# Changing a minibinder against a DUF5615 domain-containing protein

The surface covered by this 66-residue minibinder centered on a β-strand near the C-terminus of its target, a DUF5615 domain-containing protein. The strand offered backbone groups for hydrogen bonding, and around them lay arginines, lysines, a few acidic residues and hydrophobic side chains from neighboring helices and loops.

Target sequence: MIRFLIDEDMPRSTAPLLIQHGFPASDVRDIGLRSASDESIYAYAQKHGLTILTRDRGFGDIIRFPLSAHHGILVIRFPNETPTKTLNKFIVQQIVRLSETEIRGNVIIIDSKTIRIRRKEEK

Starting binder sequence: GIMYKERAYPVTIDGRTYYKVILYQLDGDRATLRFSAILSEATFERYEAEADESDDPLAVLRRLAA

Computed backbone of the complex, before any changes:
Amino acid sequence: MIRFLIDEDMPRSTAPLLIQHGFPASDVRDIGLRSASDESIYAYAQKHGLTILTRDRGFGDIIRFPLSAHHGILVIRFPNETPTKTLNKFIVQQIVRLSETEIRGNVIIIDSKTIRIRRKEEK
Amino acid sequence: GIMYKERAYPVTIDGRTYYKVILYQLDGDRATLRFSAILSEATFERYEAEADESDDPLAVLRRLAA
Repeated sequence: MIRFLIDEDMPRSTAPLLIQHGFPASDVRDIGLRSASDESIYAYAQKHGLTILTRDRGFGDIIRFPLSAHHGILVIRFPNETPTKTLNKFIVQQIVRLSETEIRGNVIIIDSKTIRIRRKEEK
Repeated sequence: GIMYKERAYPVTIDGRTYYKVILYQLDGDRATLRFSAILSEATFERYEAEADESDDPLAVLRRLAA
């Protein structure tokens, strides 16, 4: 079962909406990780088996966060001016289209046109 | 707009790293294979940069794979 860790650059409403759709989720601001470094957030996610949901493109760096080594990293690439309700609705729509095998160990980049899955190998 | 799903991963051919890129078009619950290519590492980097700024990633992939 995929459980999300929601980065600070996401709306605070994102975690409750994911929960309403059956996806366990925790916002970093609610678990003592406010203003934490990317590496601290990643370490927490690794310790607790969590999939990271973020707008920070830095989480897509496979040197810093190696493919296959983690529980999935979803990077949302939408304009900052995108209305919160629009962003959240779109995120949920795309997450329900992804299987656990597409998420685990992979970097997934989601924008208005594409879902891009980067994986370490074919499987 | 049109939605796409892309999968990419490295492959080794004769000791060199290439990238397999597979592009599906999404239509509701359906995913239809539209194009796939094996790109050199350098071409894959160009693909990522150009597709990121394009409304038509399929056209970008076809052009760079030609």

In the starting design, the binder's first strand paired with the target from K113 to R119, through backbone hydrogen bonds from binder Y4, E6 and A8. The binder's first helix lay against target R77, R116 and R118. All structures and rankings here were computed predictions, not laboratory measurements. Each variant was made from the best design so far and compared with it.

## A8D

Replacing alanine with aspartate at position 8, in the binder's first strand, gave a variant that ranked better. The alanine had formed backbone hydrogen bonds with target I117 and R119 and rested against R118. Aspartate kept all of this and added a salt bridge to R118, while binder E6 lost its own bridge to that arginine.

Contacts from binder M3 to target T114 and from binder R7 to target I117 also disappeared. A short acidic side chain, held beside an arginine by the strand pairing, probably outweighed these losses. A8D was carried forward.

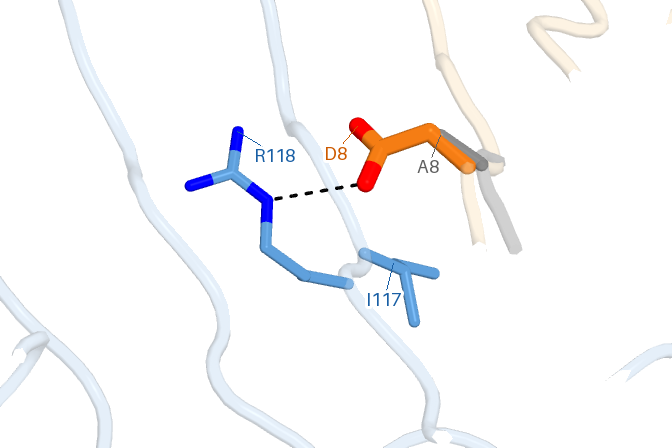
A8D beside target I117 and R118, with the old side chain in gray, the new one in orange and the target's residues in blue. Throughout, dashed lines are the polar contacts of just the one model drawn; a bond that most other predictions lack is treated as absent in the text.

## D52Y

The variant carrying D52Y, in the binder's first helix, ranked better. Aspartate had formed a salt bridge with target R77, but it also sat near the negative charge of target D111. Tyrosine gave up the bridge and lay against both residues. A broad, neutral ring may have suited this patch of mixed charge because it supplied contact without repelling either neighbor. The change was kept.

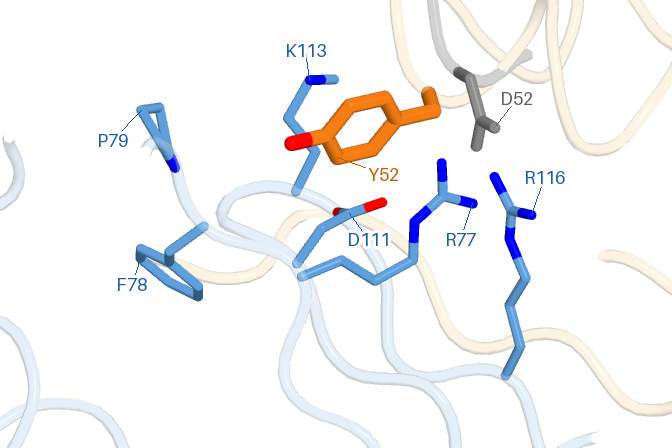
D52Y among target R77, F78, P79, D111, K113 and R116.

## Y4Q

With glutamine in place of Y4 in the first strand, the binder ranked far worse. The backbone hydrogen bonds to target K113 and I115 survived, but the tyrosine's contact with target T114 was lost. Strand pairing alone therefore seemed insufficient here: the aromatic ring probably covered T114 in a way that a flexible, polar glutamine could not. Y4 stayed.

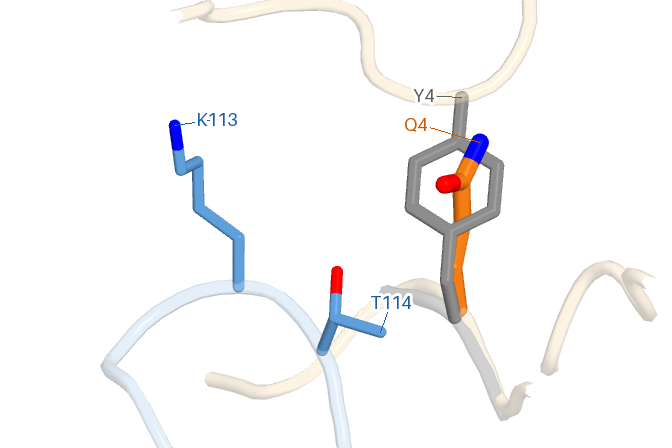
Y4Q next to target K113 and T114.

## E6V

E6V, in the middle of the binder's pairing strand, ranked worse and was dropped. Like glutamate, valine hydrogen-bonded through its backbone to target I115 and I117 and touched R116. Elsewhere, binder Y52 lost contact with target D111.

Valine generally favors β-strands, and the unchanged local contacts did not explain the result. One possibility was that glutamate's charge helped near target R116 and R118 even without a steady salt bridge.

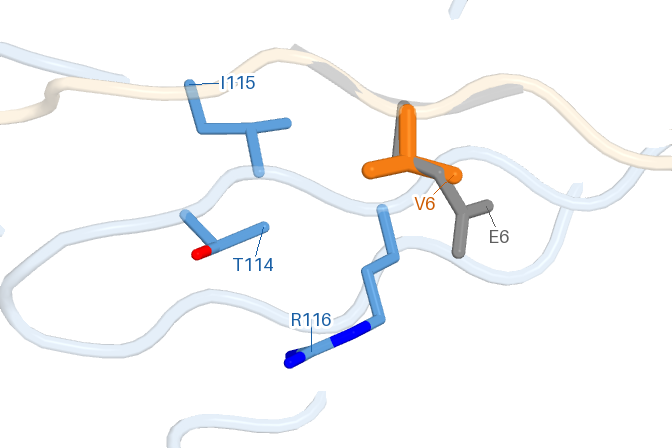
E6V with target T114, I115 and R116.

## D8A

Returning binder position 8 to alanine produced a variant that ranked far worse. The salt bridge to target R118 went, as did the backbone hydrogen bond to R119. Near the binder's N-terminus, I2 also came away from target F90, Q94 and K113.

Binder E6 regained its bridge to R118, and binder R7 and L26 picked up contacts with target I117 and R97, respectively. These gains apparently could not replace an acid at position 8, and D8 was retained.

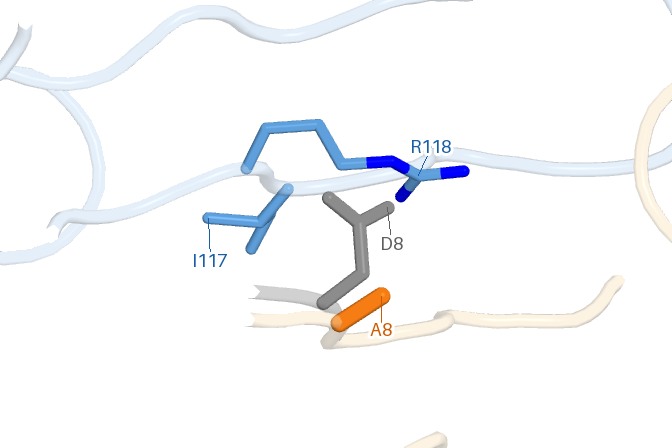
D8A beside target I117 and R118.

## E6Y

Tyrosine at binder position 6 ranked far worse than glutamate. It preserved the backbone bonds to target I115 and I117 and the contact with R116. Binder D55 gained a salt bridge to target K113, while binder Y52 lost its contact with target D111.

Valine and tyrosine differ greatly in shape, yet both removed a negative charge and both disturbed Y52. Either shared effect could have mattered, and the ring's bulk may have added to the cost. E6 remained.

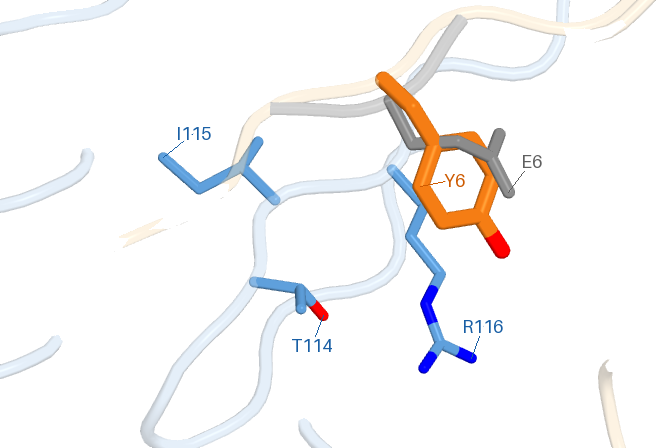
E6Y alongside target T114, I115 and R116.

## I13V

Shortening I13 to valine, farther along the binder's first strand, gave a design that ranked better. Neither side chain made lasting contact with the target. The differences appeared elsewhere: binder P10 settled against target I62 and L67, while binder R7 lost a salt bridge to target E102 and binder Y9 lost contact with target E122.

The benefit was presumably indirect, perhaps a small adjustment of the strand that brought the proline onto a hydrophobic patch. I13V joined the best design so far.

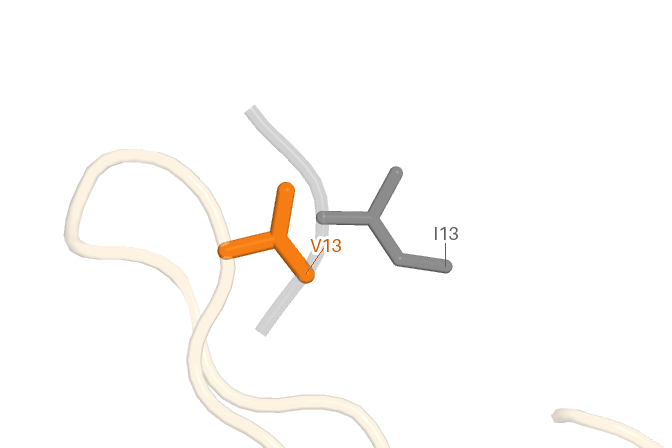
I13V in the binder, with no target residue close enough to be drawn.

## A51E

The change A51E, in the binder's first helix, ranked far worse and was discarded. Alanine had only grazed target K113 and R116. Glutamate formed salt bridges with target R77 and R116, but also came close to the like-charged D111. Binder Y52 lost its contact with D111, and binder R7 regained its bridge to target E102.

The arrangement recalled the original D52, another acid between R77 and D111. Repulsion and disturbance of the neighboring tyrosine plausibly cost more than the added salt bridges returned.

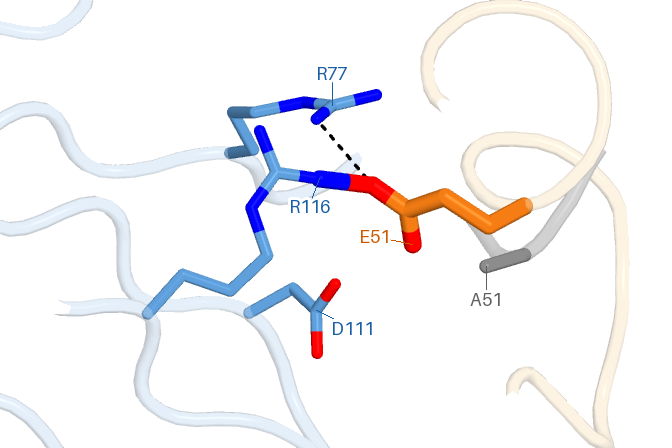
A51E near target R77, D111 and R116.

## M3R and R7V

M3R in the binder's N-terminal loop and R7V in its first strand were made together, and the pair ranked better. Position 3 kept the same backbone hydrogen bond to target K113. At position 7, arginine had placed a positive charge near target R119, whereas valine rested against that residue.

Relief of repulsion by a strand-favoring side chain was a reasonable explanation, although R7V was never tested alone and could not be given the credit. Both changes were carried forward.

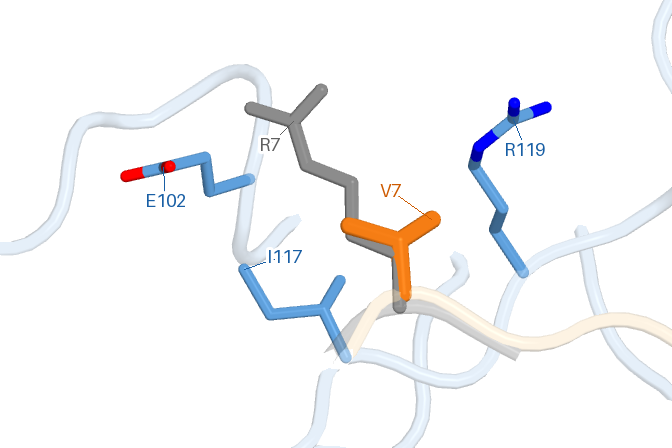
R7V with target E102, I117 and R119.

## D55N

Exchanging D55 for asparagine in a binder loop left the ranking about the same. Both residues made only glancing contact with target K113, which suggested that a charge at this edge of the interface contributed little. The best design so far kept D55.

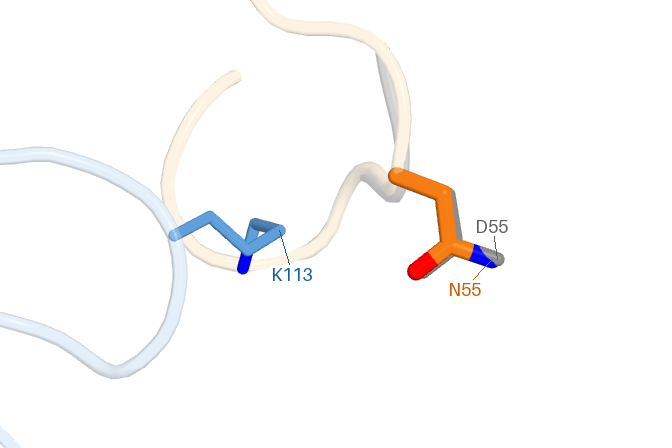
D55N near target K113.

## R3G

The R3G variant, which removed a side chain from the binder's N-terminal loop, ranked about level with the best design so far. Glycine made the same backbone hydrogen bond to target K113 as arginine had. The side chain thus seemed dispensable, indirectly pointing to R7V as the more useful half of the earlier pair. R3 was left in place.

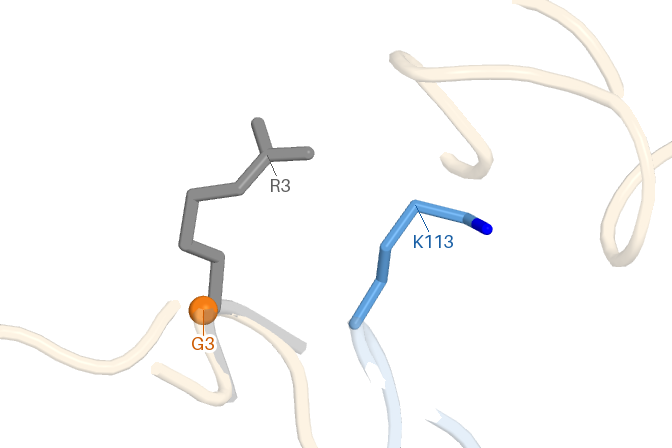
R3G beside target K113.

## Y19I and P57S

Combining Y19I in the binder's second strand with P57S in its second helix gave a variant that ranked worse. Y19 had brushed target I62 and R118, whereas isoleucine made no consistent contact. Position 57 remained in faint contact with target T114.

Binder P10 left target I62 and L67 for K120, and binder E48 lost its salt bridge to target R116. New contacts joined binder Y9 to target E122 and binder D29 to target R97. The losses at P10 and E48 may have mattered, but neither change could be blamed separately. Neither was kept.

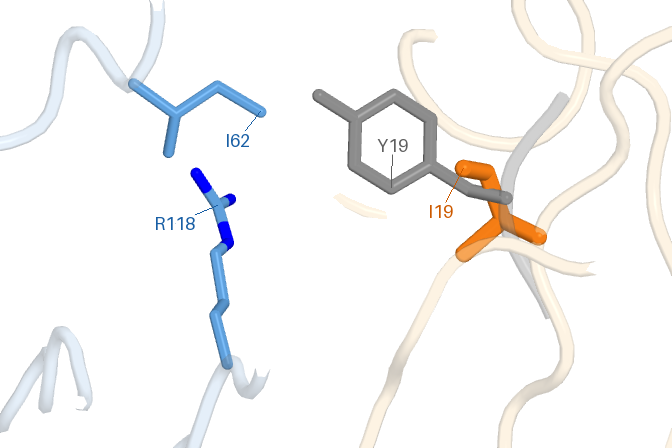
Y19I near target I62 and R118.

## D8A alongside M3R, R7V and I13V

D8A was tried again in the binder's first strand, now with M3R, R7V and I13V present, and it ranked far worse. This time both backbone bonds, to target I117 and R119, survived, but the salt bridge to R118 was again absent. Binder P10 lost contact with target I62, and binder D55 gained a bridge to target K113.

The missing R118 bridge was the loss common to both D8A variants, strengthening the inference that the carboxylate itself mattered. D8 stayed.

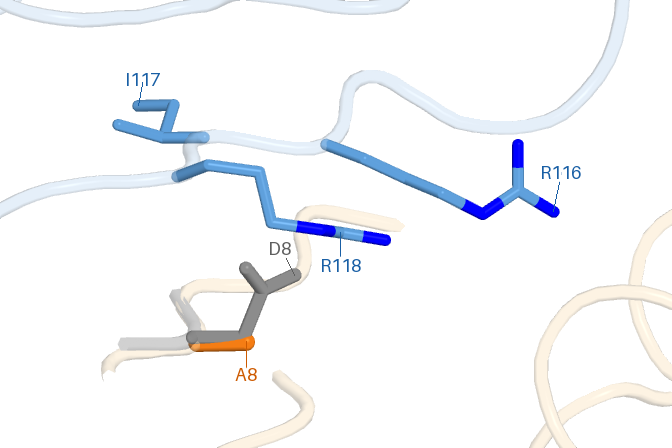
D8A with target R116, I117 and R118.

## I2K and F44E

The binder ranked worse with I2K in its N-terminal loop and F44E in its first helix. I2 had nestled among target F90, Q94, K113, T114 and I115, while lysine only skimmed K113. Binder R3 traded its backbone bond to K113 for a hydrogen bond to target Q94.

F44 had leaned on target R118. Glutamate formed salt bridges to both R116 and R118, but binder E48 lost its own bridge to R118. Lost nonpolar contact at either changed position could have explained the result, and both changes were dropped.

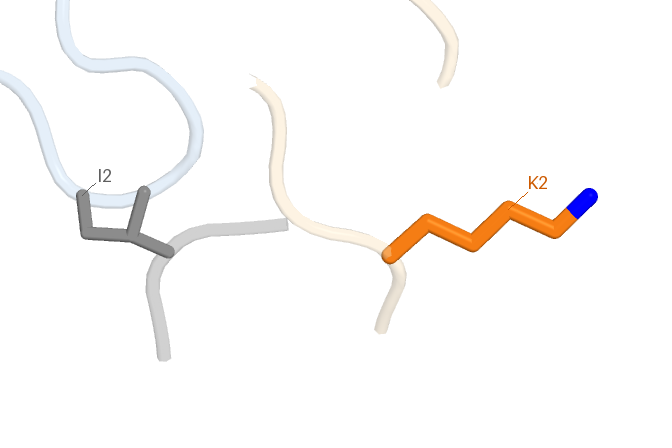
I2K with the old binder laid onto the new pose and no target residue close enough to be drawn.

## E48K

Reversing a charge in the binder's first helix with E48K made the design rank worse. Glutamate had bridged target R116 and R118; lysine lost both bridges and put a positive charge near R118. Binder F44 also came off that arginine, and binder P10 shifted from target I62 and L67 to K120. The arginine pair most likely favored an acidic partner here, and E48 was retained.

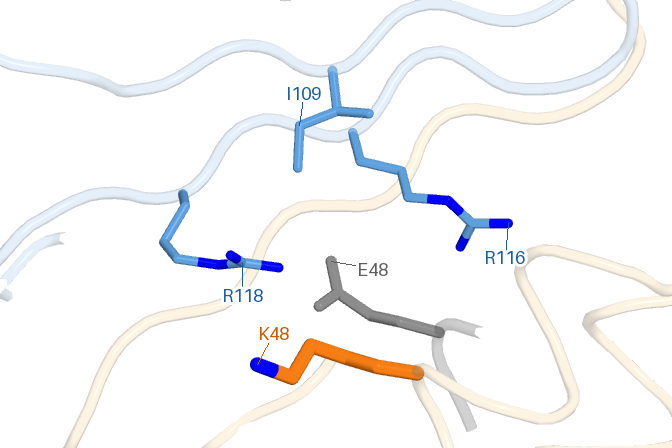
E48K facing target I109, R116 and R118.

## P57N

P57N, in the binder's second helix, made no appreciable difference to the ranking. Asparagine turned a marginal contact with target T114 into a hydrogen bond, while binder Y52 lost a backbone hydrogen bond to target K113. The gain and loss may have canceled, or both bonds may have been minor. The change was not adopted.

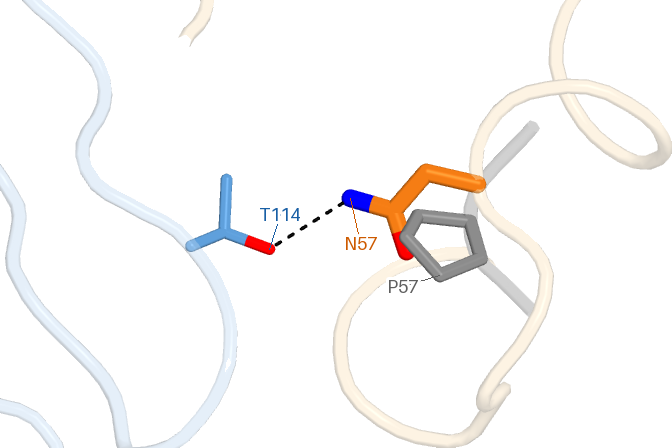
P57N next to target T114.

## I2V and P10R

A variant with I2V in the binder's N-terminal loop and P10R in its first strand ranked worse. Valine kept most of the isoleucine's contacts but no longer reached target F90. R10 still lay against target I62 and L67 and added backbone hydrogen bonds to R119 and E121, while binder Y19 gained contact with target R118.

Losing F90 could have outweighed the longer strand pairing. So could replacing a rigid proline with a positive residue near a basic stretch of the target. The two effects were not separated, and neither change was kept.

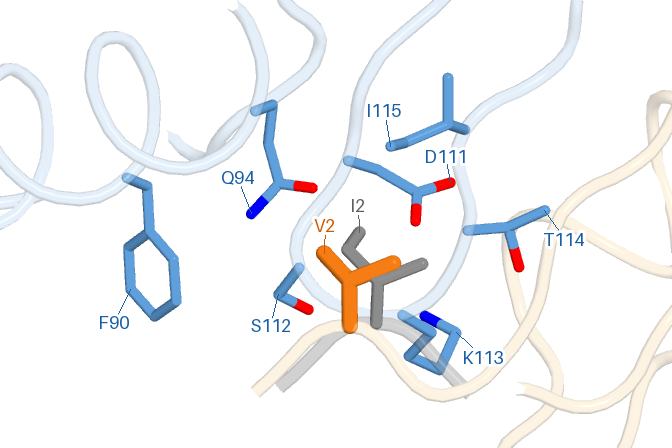
I2V among target F90, Q94, K113, T114 and I115.

## The design with M3R, R7V, A8D, I13V and D52Y

The best design overall carried M3R, R7V, A8D, I13V and D52Y. It ranked far better than the starting binder, and its interface was predicted with confidence.

Final binder sequence: GIRYKEVDYPVTVDGRTYYKVILYQLDGDRATLRFSAILSEATFERYEAEAYESDDPLAVLRRLAA

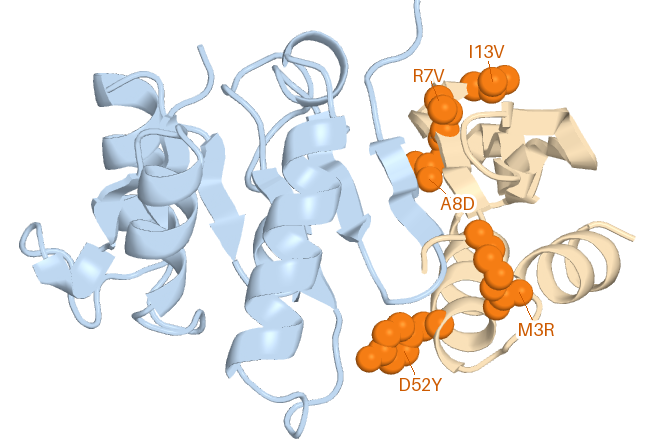
The whole final complex, with the target in pale blue, the binder in pale orange and the side chains that differ from the start as orange spheres.

## What the predictions favored for this target

The predictions favored a binder strand paired with target K113 to R119, carrying side chains matched to their neighbors: tyrosine at position 4 against target T114, glutamate at 6 beside R116 and, with the strongest support, aspartate at 8 beside R118. From the binder's helix, they favored an acid at 48 for the same arginines and a neutral aromatic at 52 across target R77 and D111.

Nonpolar binder residues completed the modelled interface, with I2 near target F90, V7 on R119, P10 on I62 and L67, and F44 on R118, although these positions were changed only in pairs. Valine at 13 appeared to help indirectly, while the side chains at 3, 55 and 57 mattered little in the single changes tried.

The predictions argued against removing the binder's acids at 6, 8 or 48, losing the ring at 4, placing positive charge beside target R118 or R119, or bringing an acid close to target D111. Even on this arginine-rich surface, an added salt bridge seemed useful only when it also suited the surrounding charges and packing.